User: The target is a type II toxin-antitoxin system RelE/ParE family toxin: MRIFKNAWFERFARKQKIRDEMLREAVRRAERGLIDADLGGGVIKQRVARPGQGRAGGYRTLILYCQRHRAFFVYGFAKNQQANISDEEEAAFKKAARHVLKLTDEQLYALILKGQFSEVEHDGETVS

The starting nanobody, numbered sequentially along its chain, is: EVQLVESGGGLVQAGGSLRLSCVASGIDLDESGNAWYRQPPGNERDWVATILGDDTDYADSVKGRFTVSRDNAKNTLYLQMNSLEPEDTATYYCWDIFQRIWGQGTLVTVSS

All structures and effects on binding here are computed predictions, not measurements.

What does F98->L in the binder's CDR3 do?

Reply: The starting nanobody has no reliable pose, so F98 has no contacts to describe. The substitution is predicted to be deleterious. This candidate cannot be placed reliably either, which leaves the cause unclear.

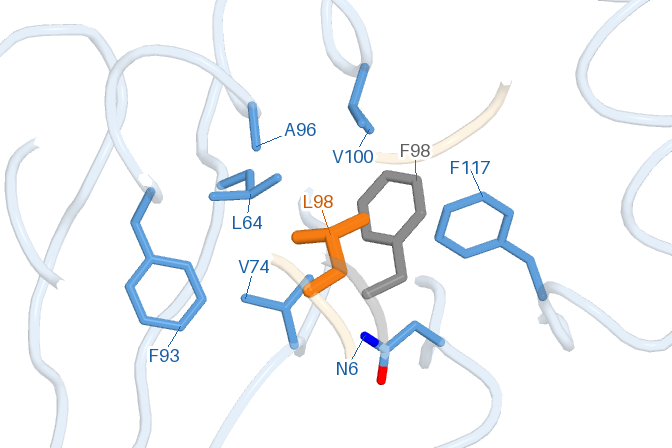
F98->L near target L64, V74 and F93, with the old side chain gray, the new one orange and target residues blue. Here and below, any dashes link polar atoms that lie close in one sampled model; a bond that most other predictions lack is treated as absent in the text.

User: And I97->T, next to it?

Reply: The partners of I97 are likewise unknown. The prediction is deleterious, and the pose remains too uncertain to explain why.

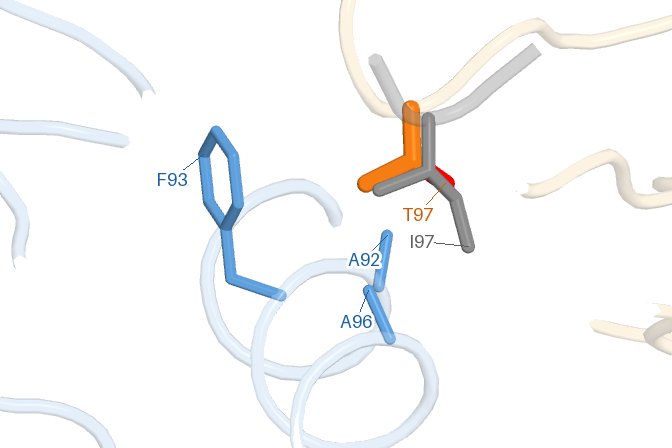
I97->T beside target A92, F93 and A96.

User: What about W95->L, also in CDR3?

Reply: W95 has no assignable contacts either. This substitution is predicted to be beneficial, and the candidate becomes the parent sequence. A credible pose emerges, with L95 just grazing target A92. Removing the bulky indole may matter more than anything leucine adds.

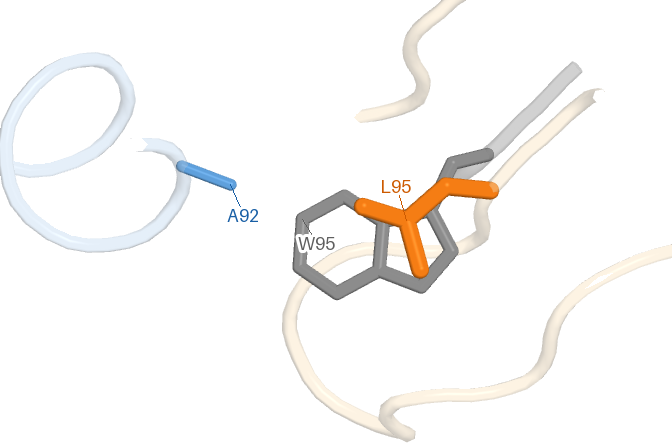
W95->L beside target A92.

User: How does T50->R in CDR2 fare?

Reply: T50 lightly touches target K95 and H99. Arginine is predicted to be strongly deleterious. The pose becomes uncertain, perhaps because a long, positive side chain is crowded here and repelled by target K95.

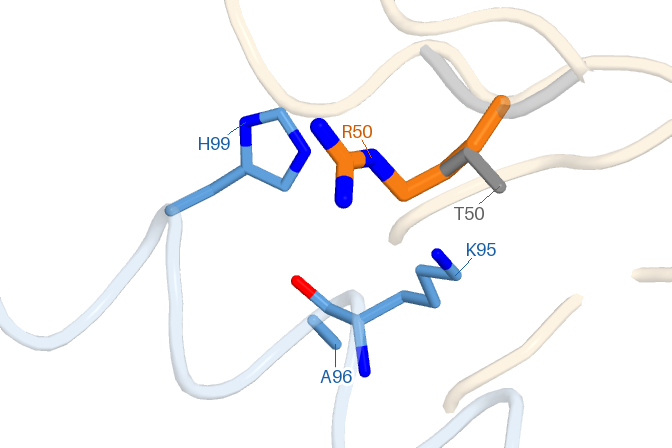
T50->R overlaid on the parent pose, with target K95, A96 and H99.

User: What happens with R100->Y in CDR3?

Reply: R100 lies against target Y75, I85, E89 and F93, forms a salt bridge with E89, and hydrogen-bonds to Y75 and the N84 backbone. Tyrosine is predicted to be deleterious. No dependable pose remains, plausibly because a neutral ring cannot reproduce that polar network.

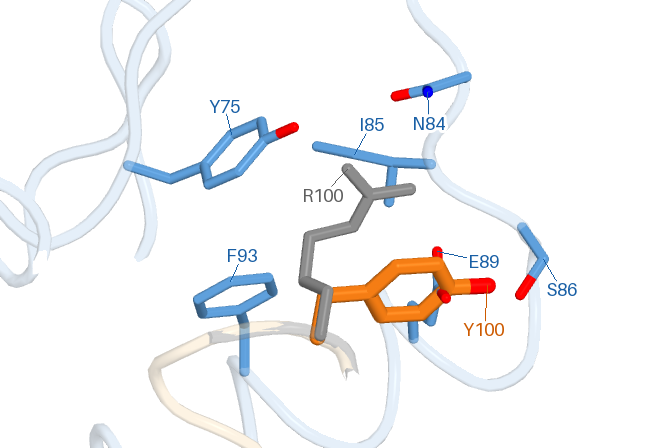
R100->Y overlaid on the parent pose, with target Y75, N84 and E89.

User: And R100->D together with S32->G in CDR1?

Reply: R100 has those same contacts, while S32 brushes target Q116. The pair is predicted to be strongly deleterious, and the binder loses its defined placement. Aspartate would probably repel target E89, though the two substitutions' effects cannot be separated.

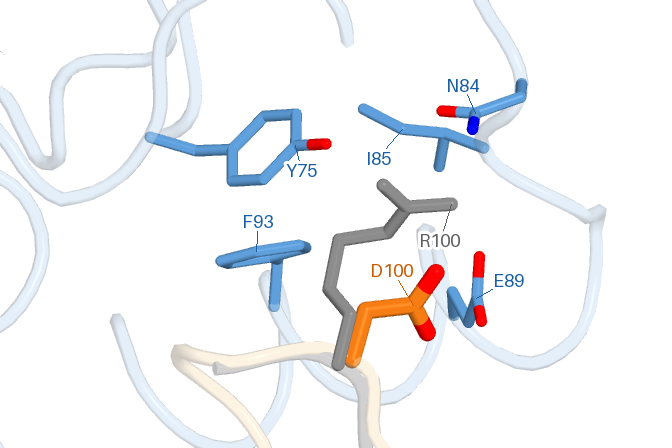
R100->D overlaid on the parent pose, with target Y75, E89 and F93.

User: What does I97->V do?

Reply: In the parent sequence, I97 rests on target A92, F93 and A96. Valine is predicted to be neutral and is not carried forward. It keeps the first two contacts and loses A96, while binder D54 gains a salt bridge to target K114. A smaller branched side chain seems tolerable if it stays nonpolar.

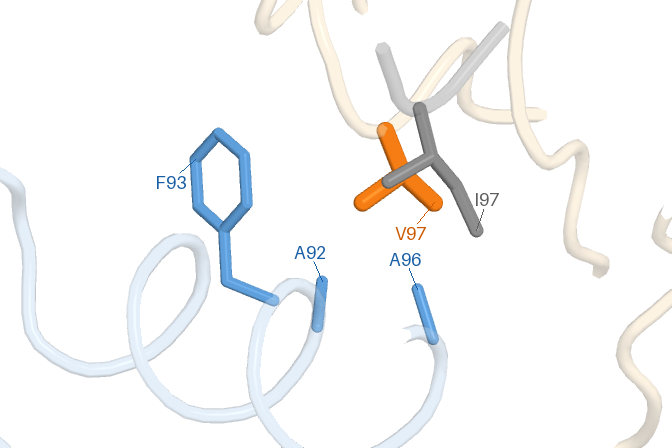
I97->V beside target A92, F93 and A96.

User: What about R100->S?

Reply: R100 spans the target patch around Y75 and E89. The predicted effect is deleterious. The pose is unresolved, and serine is probably too short to cover that patch, besides lacking the charge.

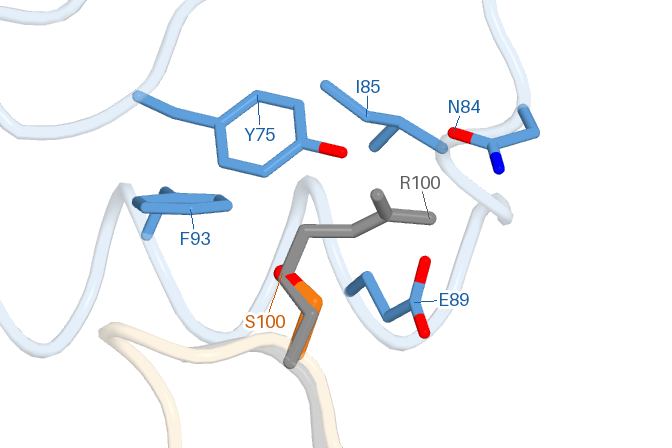
R100->S overlaid on the parent pose, with target Y75, I85 and E89.

User: How about L52->E in CDR2?

Reply: L52 sits against target H99 and V100. Glutamate is predicted to be strongly deleterious. There is no trustworthy pose, possibly because burying a carboxylate beside valine is costly.

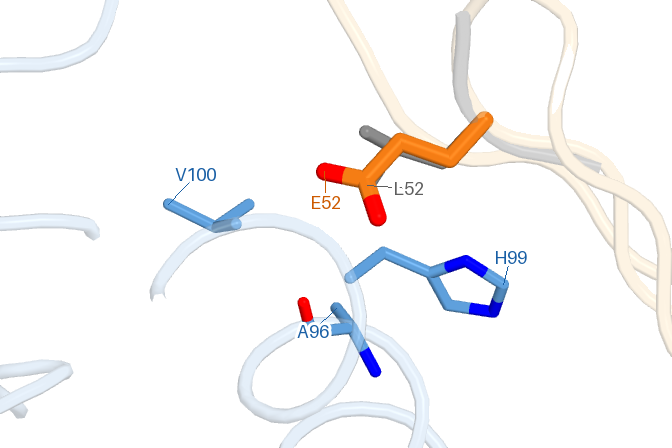
L52->E overlaid on the parent pose, with target A96, H99 and V100.

User: And Q99->N in CDR3?

Reply: Q99 leans on target W8 and hydrogen-bonds to target R11. Shortening it is predicted to be beneficial, so N99 joins L95 in the parent sequence. Asparagine only skims those two residues, so the contacts do not explain the gain.

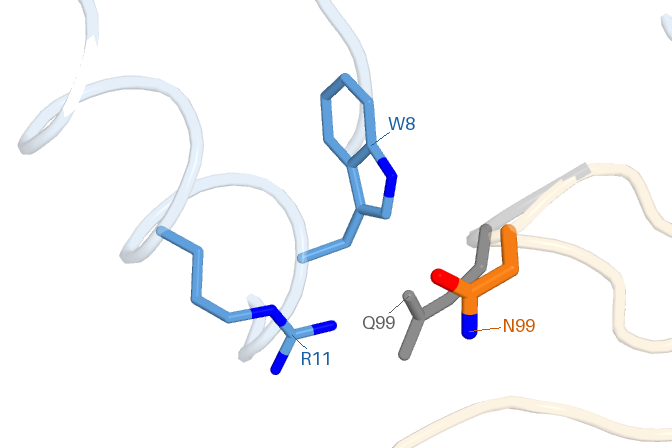
Q99->N beside target W8 and R11.

User: What if T56->Q in CDR2 comes with N99->I?

Reply: T56 grazes target H99, and N99 lightly meets target W8 and R11. This candidate is predicted to be strongly deleterious. It has no reliable pose, and neither substitution can be blamed alone.

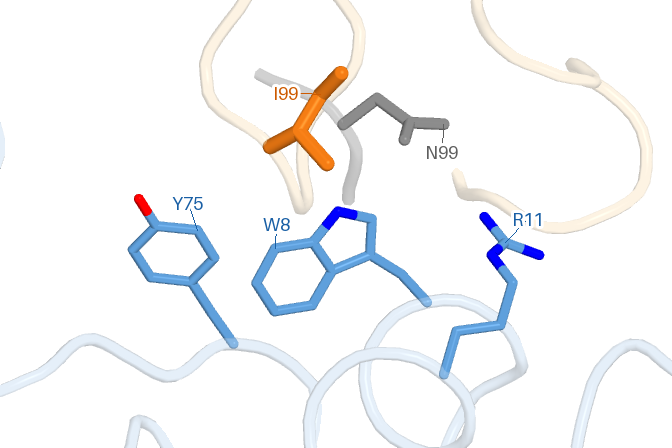
N99->I near target W8, R11 and Y75.

User: And T50->P with N99->S?

Reply: T50 brushes target K95 and H99, as N99 does target W8 and R11. Together the substitutions are predicted to be deleterious. P50 keeps only a light touch on target K95, and S99 on target W8. Binder L52 trades target V100 for A96 and gains a backbone hydrogen bond to H99, while binder I97 loses target F93 and A96. The nanobody may sit less snugly on this helix, through either change.

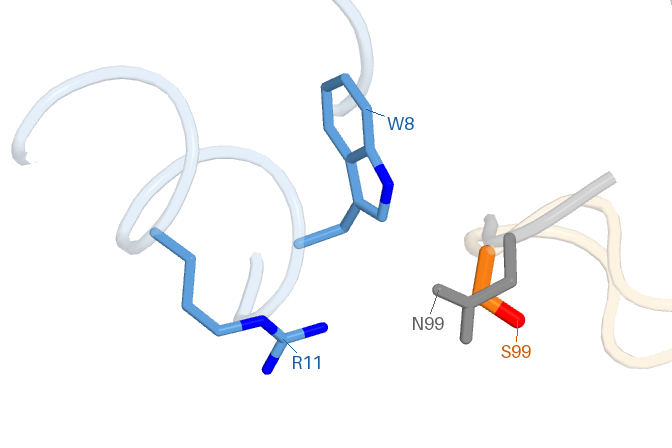
N99->S beside target W8 and R11.

User: What does R100->K do?

Reply: R100 covers target Y75, I85, E89 and F93, with a hydrogen bond to Y75 and a salt bridge to E89. Lysine is predicted to be deleterious. It retains the packing and salt bridge but not the hydrogen bond, suggesting that arginine's broad guanidinium group offers more than charge.

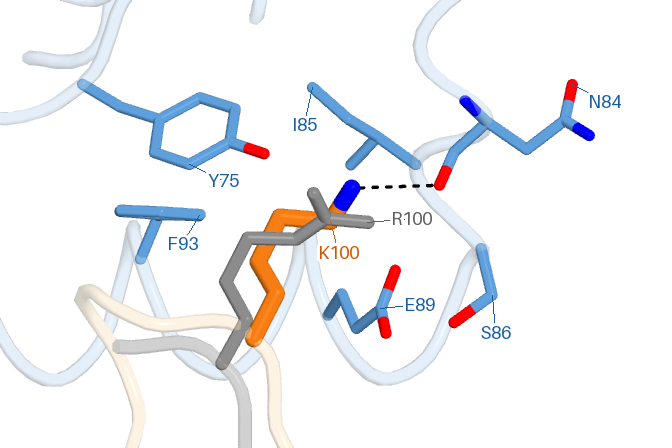
R100->K among target Y75, I85, E89 and F93.

User: How does G53->L in CDR2 fare?

Reply: G53 makes marginal contact with target L111 and Q116. The prediction is neutral, and the parent sequence keeps glycine. Leucine reaches target L103 and L111, but binder F98 loses contact with target N6, so gain and loss may cancel.

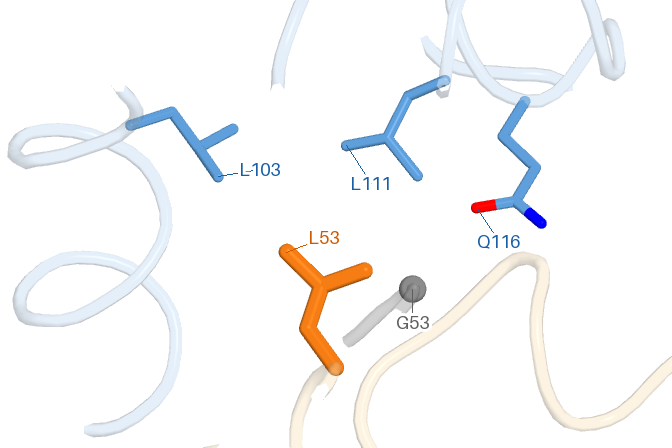
G53->L beside target L103, L111 and Q116.

User: What about L52->Q?

Reply: L52 still rests on target H99 and V100. Glutamine is predicted to be strongly deleterious. As with glutamate, the pose is uncertain, suggesting that a long polar side chain fits poorly here even without charge.

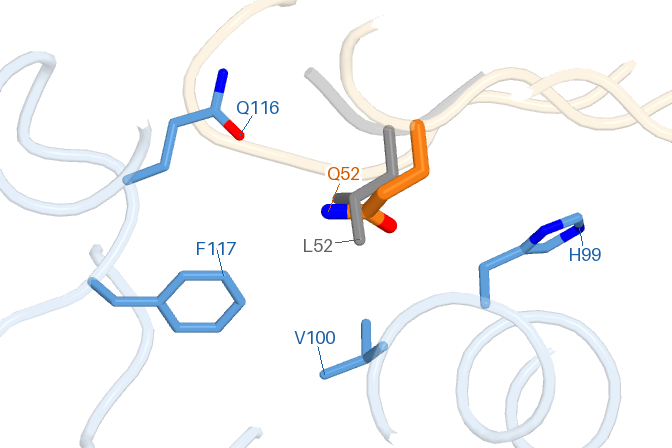
L52->Q near target H99, V100, Q116 and F117.

User: And T56->H?

Reply: T56 only just reaches target H99. Histidine is predicted to be deleterious. It makes the same faint contact, leaving no evident explanation.

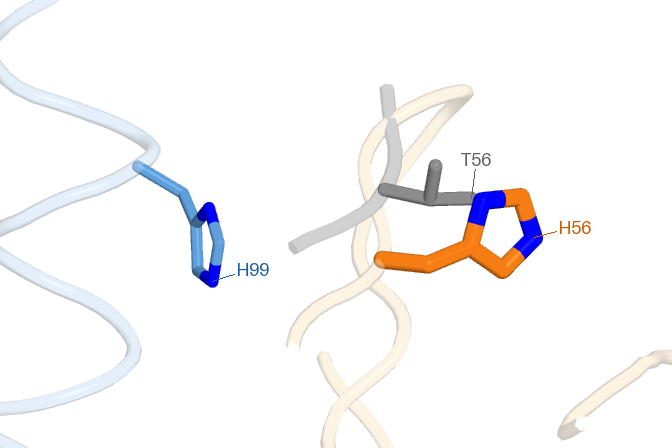
T56->H beside target H99.

User: What happens with L52->S and G53->L together?

Reply: L52 contacts target H99 and V100, and G53 skims target L111 and Q116. The combination is predicted to be strongly beneficial, and both enter the parent sequence. S52 keeps target H99, while L53 nestles against target L103, Q107 and L111. In CDR1, binder E31 gains packing with target L111, a salt bridge to K114 and a backbone hydrogen bond to Q116. Lost are the hydrogen bonds from binder D55 to target H99 and binder R100 to target Y75, along with binder F98's contact with target N6.

Since G53->L alone is neutral, the small serine may let leucine and CDR1 settle closer. Serine's effect without L53 is unknown.

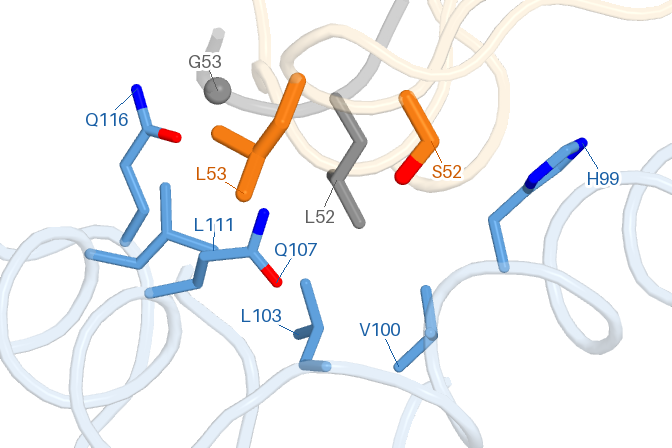
L52->S and G53->L with target H99, L103, Q107 and L111.

User: What does G33->S in CDR1 do?

Reply: G33 lightly touches target A96. Serine is predicted to be strongly deleterious. That touch persists and binder N99 gains a hydrogen bond to target W8, but binder E31 loses target L111 and K114, and binder S32 loses target F117. Glycine's size or backbone freedom may be what positions this loop.

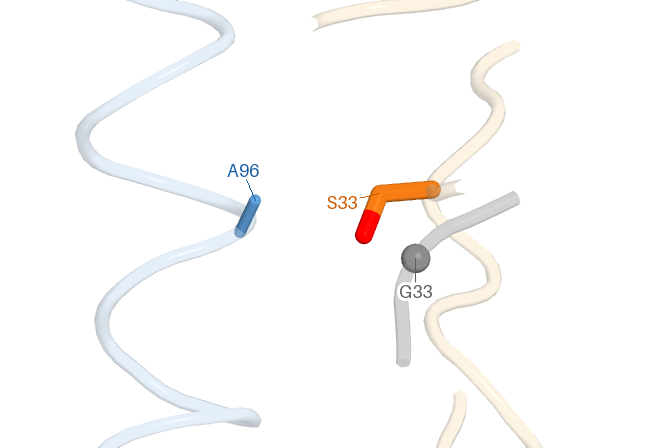
G33->S beside target A96.

User: And L29->Y in the same loop?

Reply: L29 makes a backbone hydrogen bond to target Q116. Tyrosine is predicted to be neutral and is not kept. It merely brushes Q116, suggesting that this side chain contributes little.

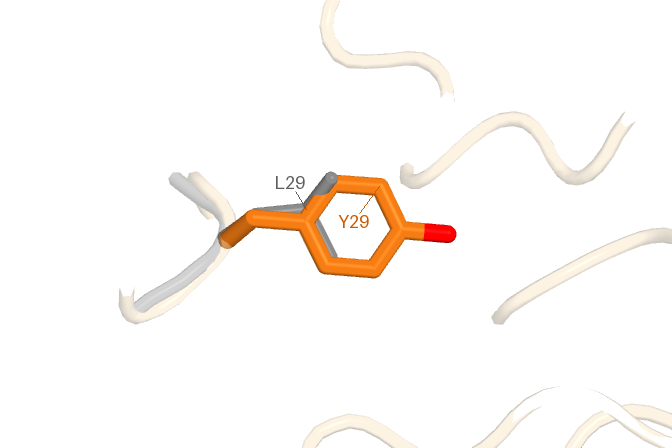
L29->Y, with no target residue close enough to be drawn.

User: Which design is best overall?

Reply: The best carries W95->L, Q99->N, L52->S and G53->L, and is predicted to be far better than the start, with a confidently modelled interface: EVQLVESGGGLVQAGGSLRLSCVASGIDLDESGNAWYRQPPGNERDWVATISLDDTDYADSVKGRFTVSRDNAKNTLYLQMNSLEPEDTATYYCLDIFNRIWGQGTLVTVSS

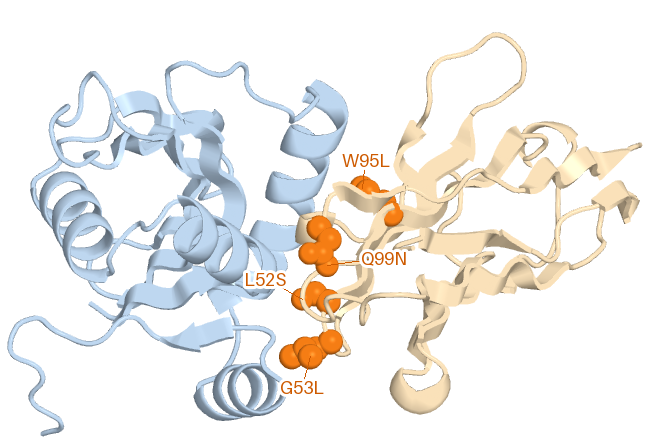
The whole final complex, with the target pale blue, the binder pale orange and side chains that differ from the start as orange spheres.

User: What does this target want from a binder?

Reply: The predictions favor a nonpolar CDR3 core, with binder I97 and F98 covering the target helix at F93 and A96, and F98 also reaching target L64, V74 and V100. Beside it, arginine at binder position 100 pairs with target E89 and outperforms every replacement tried. Leucine is preferred to tryptophan at binder 95, and asparagine to glutamine at 99, where it hydrogen-bonds to target R11 in the final model.

In CDR2, they favor small S52 together with hydrophobic L53, which meets target L103 and L111. In CDR1, acidic E31 pairs with target K114, apparently helped by glycine at binder 33. Other modelled contacts, untested by substitution, join binder D57 to target R98, framework W47 to target K95, and framework Y37, R45 and W102 to the target's acidic E88 and E89 patch.

The predictions argue against long polar side chains at binder 52, arginine at 50, histidine at 56, serine at 33, and giving up binder R100, even for lysine.